# Side-chain replacements in a nanobody against ribosomal protein bL21

A surface that mixes hydrophobic and charged side chains poses a difficult problem: a binder must cover the nonpolar groups without stranding the polar ones beside them. The strands of bL21, a large ribosomal subunit protein from Bacteroidota, present such a surface, with isoleucine and leucine lying among glutamate and lysine. All structures and binding outcomes here are computed predictions, not measurements.

Target sequence: MFAIVELGGKQFKITEGKKLYIDRLNAELESILEVDKVYLIANDEGVKVGKPIVEGAKVTIKVLEHLKGPKVTVFKKKRRKGYRVKKGFRPYLTKVEVLNIKA

Starting nanobody: QVQLVESGGGLVQAGGSLRLSCAASGFNVRTVLSRWYRQAPGKEREWVAAITSGDGLTYYADSVKGRFTISRDNAKNTVYLQMNSLKPEDTAVYYCNVQKIYASSGEFNYWGQGTQVTVSA

The two are predicted to dock like this:
């Protein structure tokens, strides 16, 4: 089973037990949170696609850590110009664990 | 208006038991995530237990697993924390919290006033 969910304003493909880094949440460490912005759920029984969210679906997450991530450097192939490398930028992140996905 | 009132705290000897209650008004406890936190003097508030909205899945901090049980009585609109095999390190003010995060803006997040639990050696 996987789901497409919005966490911290961005979309992620998640599975139960997955740990991931998202944009900083305003939440206490070790907090349990429920999230209902579930856009898609896929399991052995099929796929539910939201309109725009899957009604009745929710995801339970645990806040593990707040951190400042490593420097972000963006390089494009030389065939594309005009994008920039942002030296010294370190995003504020929250590490979370997906505890449960409810369809 | 939303209100959470904790009760059931007190003084108990090590090895004893207490049951905390968190009576809610102004909303239905079935529709929210309910959590217990605790704060000992000079320490940061720490999460203890949670029970999810609707389906009632339960989660516990490692320090209390096997000793504490969170539960919910939807008819009484009340969340409970059964605390068994209490230790002096469980001494703290215990807080009830409810929270919801919806797809739209706005965060539902309320705290009770707390109830003191003191475990003597």
């Amino acid at each position: 089973m996987f789901a497409i969910v919005e966490l911290g304003g961005k979309q992620f493909k998640i599975t139960e037990g997955k740990k991931l880094y998202i944009d900083r949440l305003n939440a206490e460490l070790e907090s349990i949170l429920e999230v209902d912005k579930v856009y898609l759920i896929a399991n052995d029984e099929g796929v539910k696609v939201g309109k725009p969210i899957v009604e009745g679906a929710k995801v339970t997450i645990k806040v593990l850590e707040h951190l400042k991530g490593p420097k972000v450097t963006v390089f494009k192939k030389k065939r594309r110009k005009g994008y920039r490398v942002k030296k010294g930028f370190r995003p504020y992140l929250t590490k979370v664990e997906v505890l449960n996905i409810k369809a | 208006q939303v209100q959470l009132v904790e009760s059931g705290g007190g003084l108990v000897q090590a090895g004893g038991s207490l049951r905390l209650s968190c009576a809610a008004s102004g909303f239905n406890v079935r529709t929210v995530l309910s959590r217990w936190y605790r704060q000992a003097p000079g320490k940061e508030r720490e999460w203890v237990a949670a029970i999810t909205s609707g389906d009632g899945l339960t989660y516990y901090a490692d320090s209390v697993k096997g000793r504490f049980t969170i539960s919910r009585d939807n008819a009484k609109n009340t969340v409970y924390l059964q605390m068994n095999s209490l230790k002096p390190e469980d001494t703290a003010v215990y807080y009830c919290n409810v929270q919801k995060i919806y797809a739209s803006s706005g965060e539902f997040n309320y705290w009770g006033q707390g109830t003191q639990v003191t475990v003597s050696a």

Numbering runs sequentially along each chain, without an antibody scheme. Each trial modifies the parent sequence, meaning the best design so far, and is compared with it. All replacements are in the binder.

## Trial 1: leucine 57 to arginine

Replacing leucine 57 with arginine leaves predicted binding about the same. In CDR2, Leu57 rests against target Asn100. Arginine keeps that contact and hydrogen-bonds to target Thr60 and Asn100, but brings its positive charge near target Lys58. These effects may cancel, and the parent sequence stands.

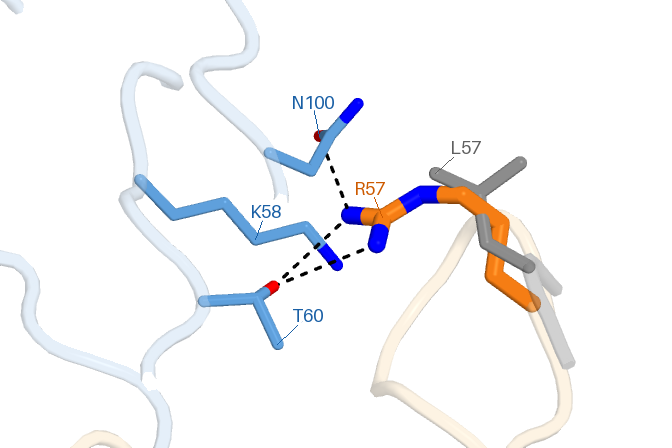
Leucine 57 to arginine beside target Lys58, Thr60 and Asn100, with the old side chain gray, the new one orange and target residues blue. These views use one predicted model apiece and draw its polar contacts as dashes; the text counts only contacts that most of the models share.

## Trial 2: arginine 35 to isoleucine, serine 53 to glutamine

With arginine 35 changed to isoleucine and serine 53 to glutamine, predicted binding is much weaker. In the parent, Arg35 of CDR1 hydrogen-bonds to the backbone of target Ile32, while Ser53 of CDR2 bonds to target Glu34 and Lys58 through both backbone and hydroxyl. The variant has no reliable pose, and either replacement could be responsible. Both are discarded.

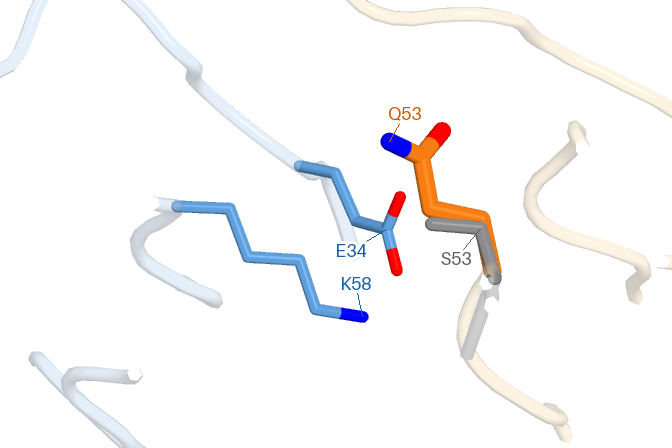
Serine 53 to glutamine near target Glu34 and Lys58, with the variant overlaid on the earlier pose.

## Trial 3: leucine 57 to valine, tyrosine 59 to phenylalanine

Changing leucine 57 to valine and tyrosine 59 to phenylalanine makes the modelled interaction much weaker. These CDR2 residues originally lie against target Asn100 (Leu57) and Thr60 and Leu99 (Tyr59). A shorter side chain or a missing hydroxyl might loosen this patch, but the variant's placement is too uncertain to tell. Neither is kept.

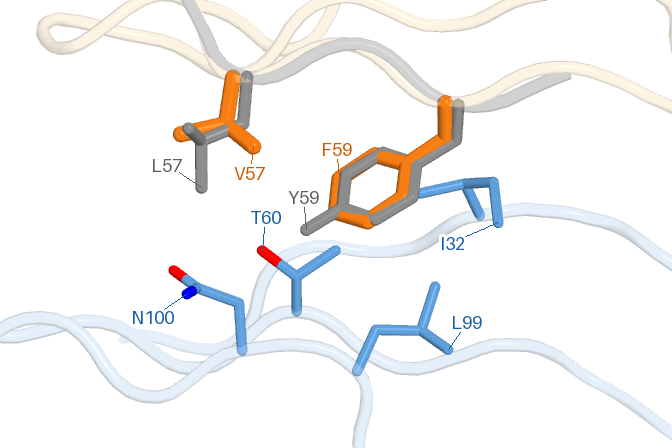
Leucine 57 to valine and tyrosine 59 to phenylalanine, with target Ile32, Thr60, Leu99 and Asn100.

## Trial 4: leucine 33 to arginine

Predicted binding is far weaker when leucine 33 becomes arginine. Binder Leu33, in CDR1, sits against target Ile32, Leu33 and Glu34. Despite the nearby glutamate, arginine yields no dependable pose, probably because a long, charged side chain suits this largely nonpolar spot poorly. Leucine stays.

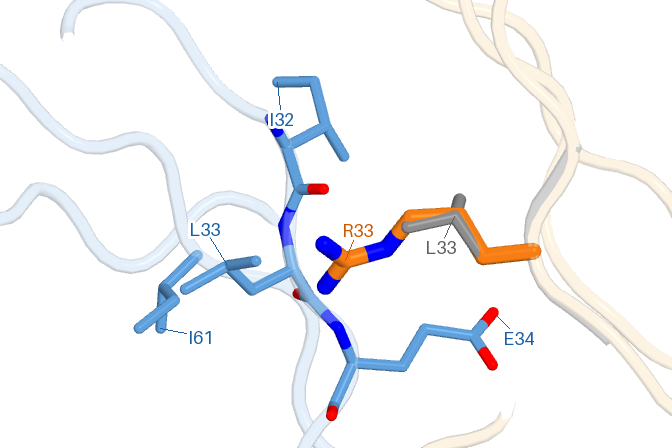
Leucine 33 to arginine, overlaid on the earlier pose, with target Ile32, Leu33, Glu34 and Ile61.

## Trial 5: glutamine 99 to histidine

Replacing glutamine 99 with histidine leaves the modelled interaction essentially unchanged. Both side chains only graze target Leu33, suggesting that this CDR3 position contributes little. The hydroxyl of binder Ser53 loses its bond to target Lys58 without evident cost. The parent sequence is retained.

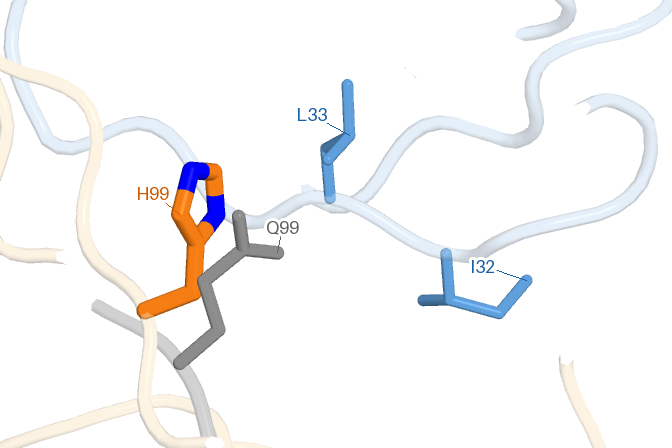
Glutamine 99 to histidine beside target Ile32 and Leu33.

## Trial 6: arginine 35 to asparagine

When arginine 35 becomes asparagine, the modelled interaction gets stronger. The hydrogen bond to the target Ile32 backbone disappears, and Asn35 only brushes that residue. Elsewhere, binder Arg45 meets target Glu28 and binder Asp55 meets target Lys102, while the Ser53 hydroxyl lets go of target Lys58. Removing a bulky charge beside Ile32 may let the surfaces settle together more comfortably. This variant becomes the parent sequence.

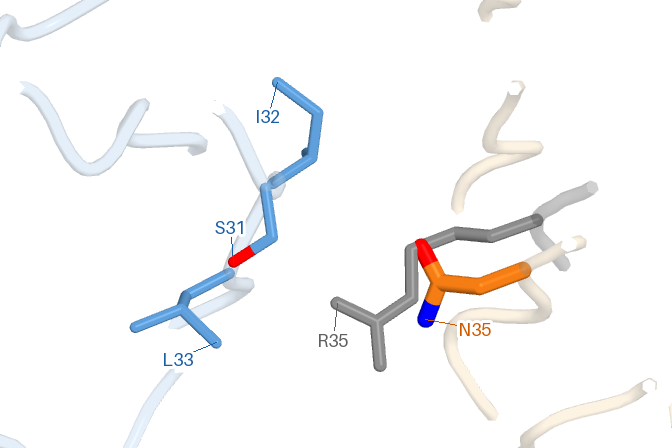
Arginine 35 to asparagine with target Ser31, Ile32 and Leu33.

## Trial 7: alanine 103 to serine, serine 104 to histidine

Together, alanine 103 to serine and serine 104 to histidine give stronger predicted binding. Where Ala103 hardly reaches target Asp36, serine hydrogen-bonds to it. His104 preserves its predecessor's backbone bond to Asp36 and adds contact with target Ile53. Binder Tyr102 also forms a main-chain bond with the Asp36 backbone, although binder Arg45 leaves target Glu28. CDR3 thus appears better anchored to this loop, but the credit cannot be divided. Both replacements are carried forward.

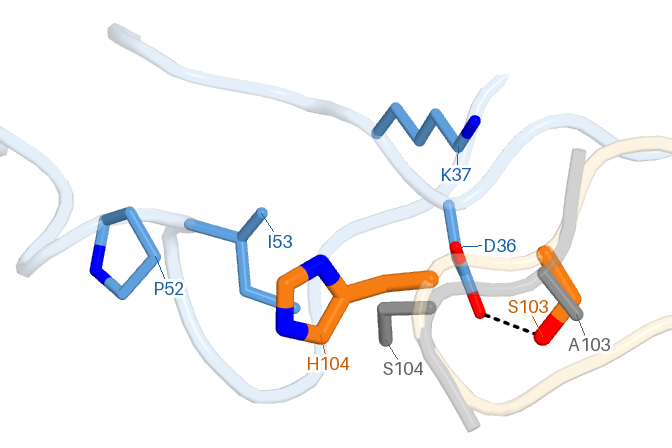
Alanine 103 to serine and serine 104 to histidine, with target Asp36, Lys37, Pro52 and Ile53.

## Trial 8: tyrosine 59 to lysine

Changing tyrosine 59 to lysine leaves predicted binding much weaker. In this parent the ring covers target Ile32, Thr60 and Leu99, whereas the lysine variant cannot be placed with confidence. A flexible, charged chain is presumably a poor substitute for the broad face of tyrosine, which is retained.

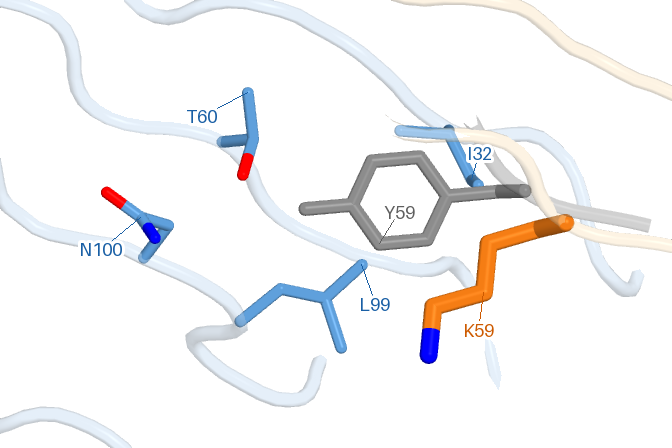
Tyrosine 59 to lysine with target Ile32, Thr60, Leu99 and Asn100.

## Trial 9: serine 53 to tyrosine, serine 103 to glutamate

The modelled interaction gets far weaker with serine 53 changed to tyrosine and serine 103 to glutamate. The parent's serines hydrogen-bond to target Glu34 and Lys58 (Ser53) and Asp36 (Ser103). No credible pose emerges for the variant. Tyrosine may crowd its site and glutamate may repel Asp36, but the effects are not separable. Both serines remain.

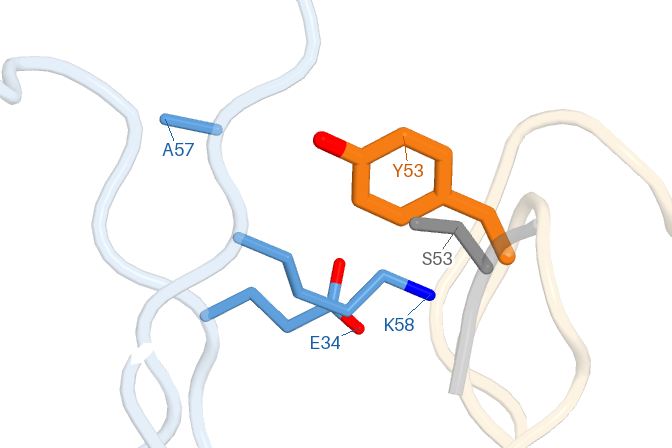
Serine 53 to tyrosine with target Glu34, Ala57 and Lys58.

## Trial 10: threonine 52 to asparagine, tyrosine 59 to leucine

Pairing threonine 52 to asparagine with tyrosine 59 to leucine also makes predicted binding much weaker. Thr52 of CDR2 only skims target Glu34, Lys58 and Thr60, while Tyr59 lies firmly on target Ile32, Thr60 and Leu99. The variant's pose is unreliable. Given the lysine result, losing tyrosine is a plausible cause, though Asn52 may contribute. The pair is dropped.

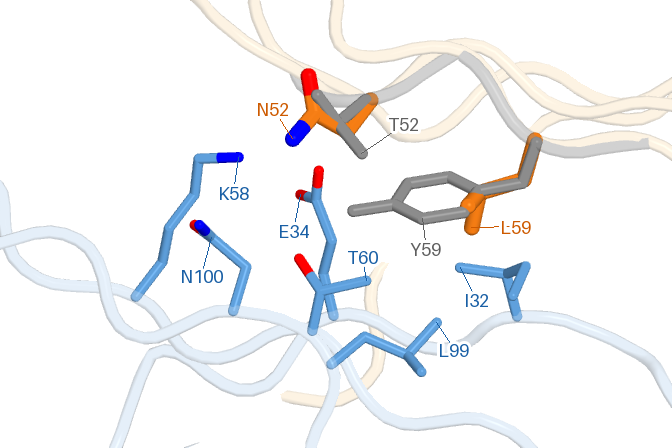
Threonine 52 to asparagine and tyrosine 59 to leucine, overlaid on the earlier pose, with target Ile32, Glu34, Lys58, Thr60, Leu99 and Asn100.

## Trial 11: tyrosine 102 to serine, glutamate 107 to isoleucine

After tyrosine 102 becomes serine and glutamate 107 becomes isoleucine, predicted binding is far weaker. Tyr102 covers target Leu25, Leu33 and Val35 and bonds to the Asp36 backbone. Serine retains only slight contact with Asp36, and binder His104 loses its own bond there. New contacts from binder Tyr37, Ile101 and Ser103 do not compensate. Neither residue at 107 consistently touches the target, so the lost ring is the likelier cause. The parent sequence stands.

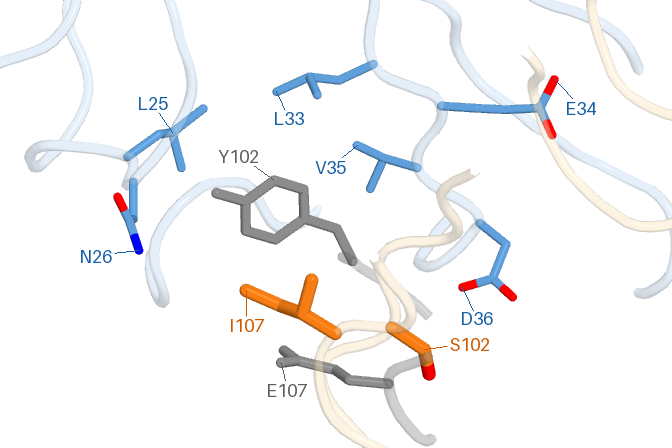
Tyrosine 102 to serine and glutamate 107 to isoleucine, with target Leu25, Asn26, Leu33, Glu34, Val35 and Asp36.

## Trial 12: serine 53 to phenylalanine

Replacing serine 53 with phenylalanine makes the modelled interaction much weaker. The ring cannot reproduce the hydroxyl's bond to target Glu34, and no trustworthy pose is found. Its bulk may also disrupt the backbone bonds to target Glu34 and Lys58. Serine is kept.

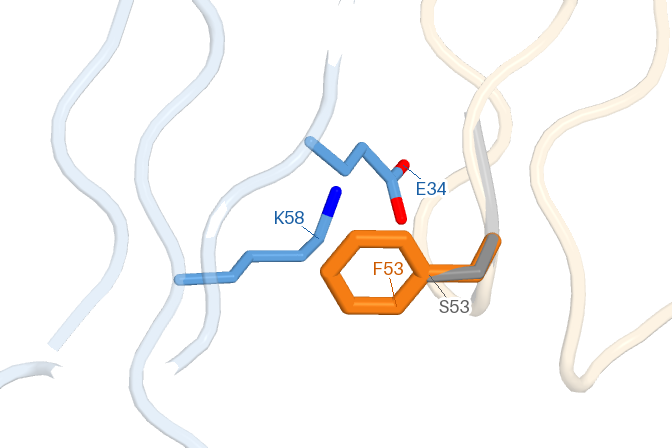
Serine 53 to phenylalanine, overlaid on the earlier pose, with target Glu34 and Lys58.

## Trial 13: serine 53 to leucine

Serine 53 to leucine likewise gives much weaker predicted binding. The variant's position on the target is again uncertain. Every substitute tried here is larger than serine, polar or not, which suggests little room beside target Glu34 and Lys58. The replacement is discarded.

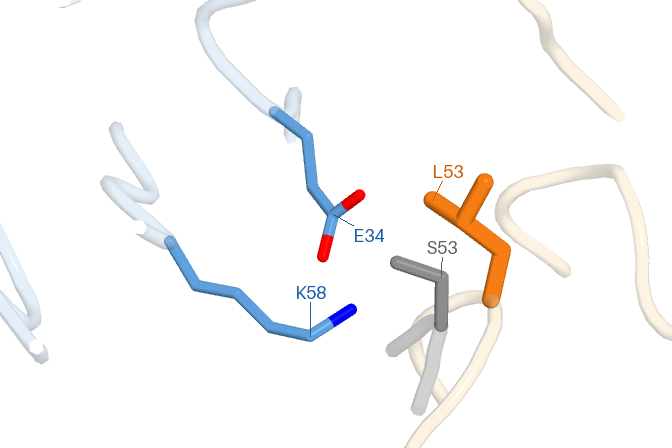
Serine 53 to leucine beside target Glu34 and Lys58.

## Trial 14: leucine 33 to methionine, serine 103 to glycine

With leucine 33 changed to methionine and serine 103 to glycine, the modelled interaction gets far weaker. Methionine keeps leucine's contacts with target Ile32, Leu33 and Glu34. Gly103 exchanges the bond to target Asp36 for a main-chain bond with target Gly8. Binder Tyr102 leaves target Leu25 and Val35, and binder Leu57 leaves target Asn100. Gains elsewhere, including a salt bridge from binder Asp55 to target Lys102, fall short. A shifted CDR3 could explain the result, although methionine is not cleared. Neither is kept.

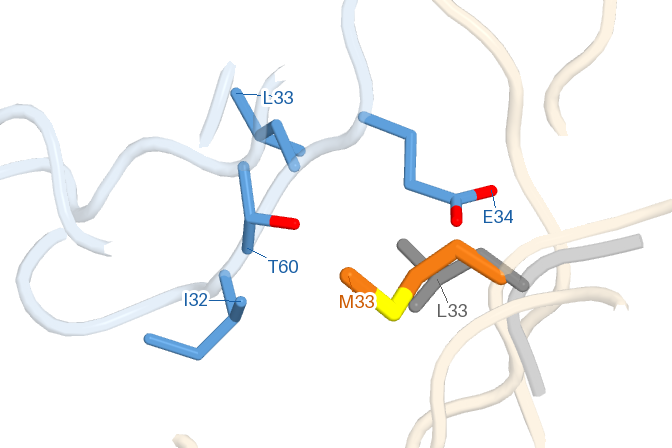
Leucine 33 to methionine with target Ile32, Leu33, Glu34 and Thr60.

## Trial 15: leucine 57 to arginine

In the present parent, leucine 57 to arginine makes predicted binding stronger. As in trial 1, arginine maintains contact with target Asn100 and hydrogen-bonds to it and to Thr60, despite nearby Lys58. This time binder Tyr37 bonds to target Ser31 and the Ser53 hydroxyl regains target Lys58. Binder Tyr102 reaches target Leu7 but loses its main-chain bond to Asp36. The local contacts do not explain the different outcome, which may depend on the intervening replacements. This variant becomes the parent sequence.

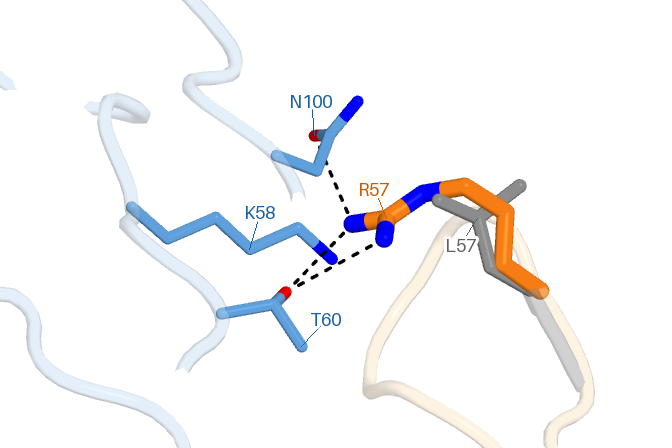
Leucine 57 to arginine with target Lys58, Thr60 and Asn100.

## Trial 16: asparagine 35 to arginine

Returning asparagine 35 to arginine makes the modelled interaction much weaker. The bond to the target Ile32 backbone reappears, and binder Tyr37 switches its hydrogen bond from target Ser31 to Glu28. Consistent with trial 6, accommodating arginine seems to cost more than its bond provides. Asparagine stays.

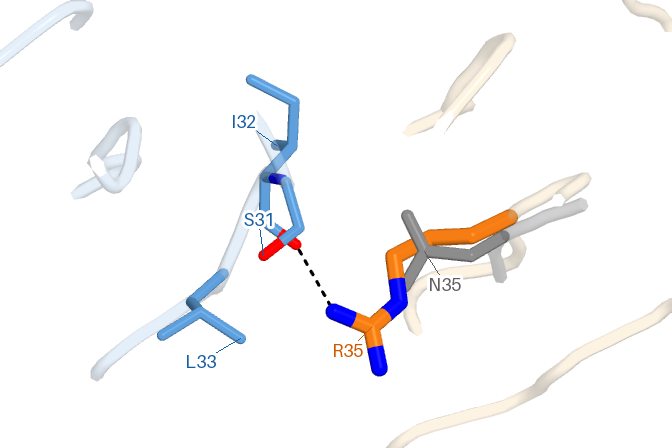
Asparagine 35 to arginine beside target Ser31, Ile32 and Leu33.

## Trial 17: glycine 54 to aspartate, histidine 104 to serine

Predicted binding is weaker with glycine 54 changed to aspartate and histidine 104 to serine. Asp54 in CDR2, like glycine, only grazes target Lys58. Ser104 gives up histidine's backbone bond to target Asp36 and its contacts with Pro52 and Ile53, merely brushing Lys37. Binder Tyr37 also loses its bond to target Ser31. These losses point to position 104, without excluding a cost from aspartate. Both are discarded.

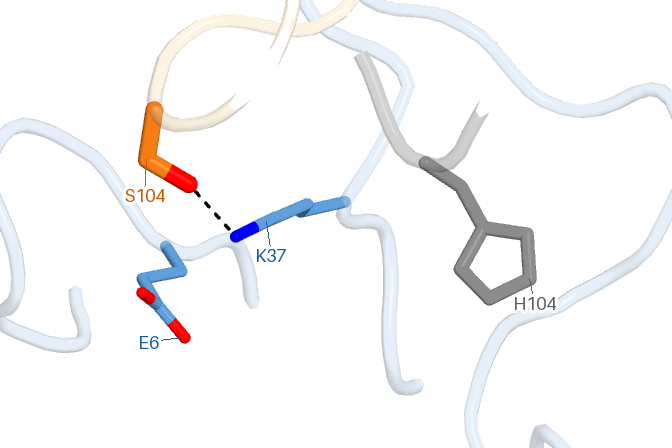
Histidine 104 to serine near target Glu6 and Lys37, with the old binder overlaid on the new pose.

## The final design

The best design comes from trial 15 and carries Asn35, Arg57, Ser103 and His104. Its interface is modelled with confidence, and predicted binding is much stronger than at the start.

Final sequence: QVQLVESGGGLVQAGGSLRLSCAASGFNVRTVLSNWYRQAPGKEREWVAAITSGDGRTYYADSVKGRFTISRDNAKNTVYLQMNSLKPEDTAVYYCNVQKIYSHSGEFNYWGQGTQVTVSA

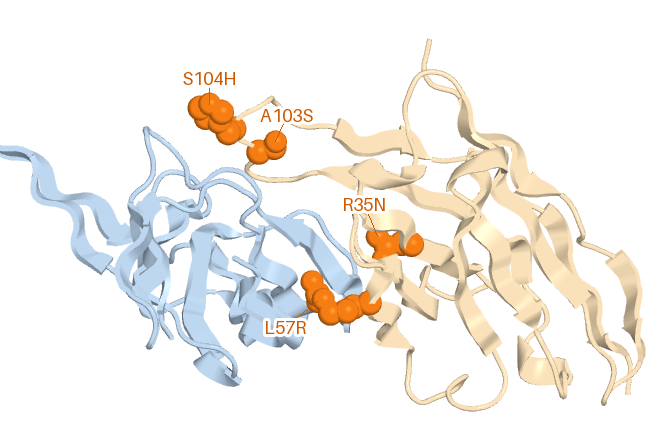
The final complex, with the target pale blue, the binder pale orange and side chains differing from the start as orange spheres.

## What the predictions favor at this site

The predictions favor hydrophobic cover in two regions. Binder Leu33, Trp47, Ala50 and Tyr59 surround target Ile32, with Tyr59 extending to Thr60 and Leu99. Binder Ile101 and Tyr102 cover target Leu25 and Val35. Of these, only positions 33, 59 and 102 are varied, and no variant matches the original leucine and tyrosines.

Around these regions, the models favor well-fitted polar groups: a small serine at 53 for target Glu34 and Lys58, serine at 103 for Asp36, and histidine at 104 against Pro52 and Ile53, the last two supported only by paired replacements. Arginine at 57 bonds to target Thr60 and Asn100, but helps only in the later background. Salt bridges from binder Asp55 to target Lys58 and binder Arg45 to target Glu28 are present but untested.

The predictions argue against enlarging residue 53, removing the tyrosines at 59 and 102, or placing arginine at 33 or 35 beside target Ile32. At 35 they prefer a compact, neutral asparagine, even though it makes less contact.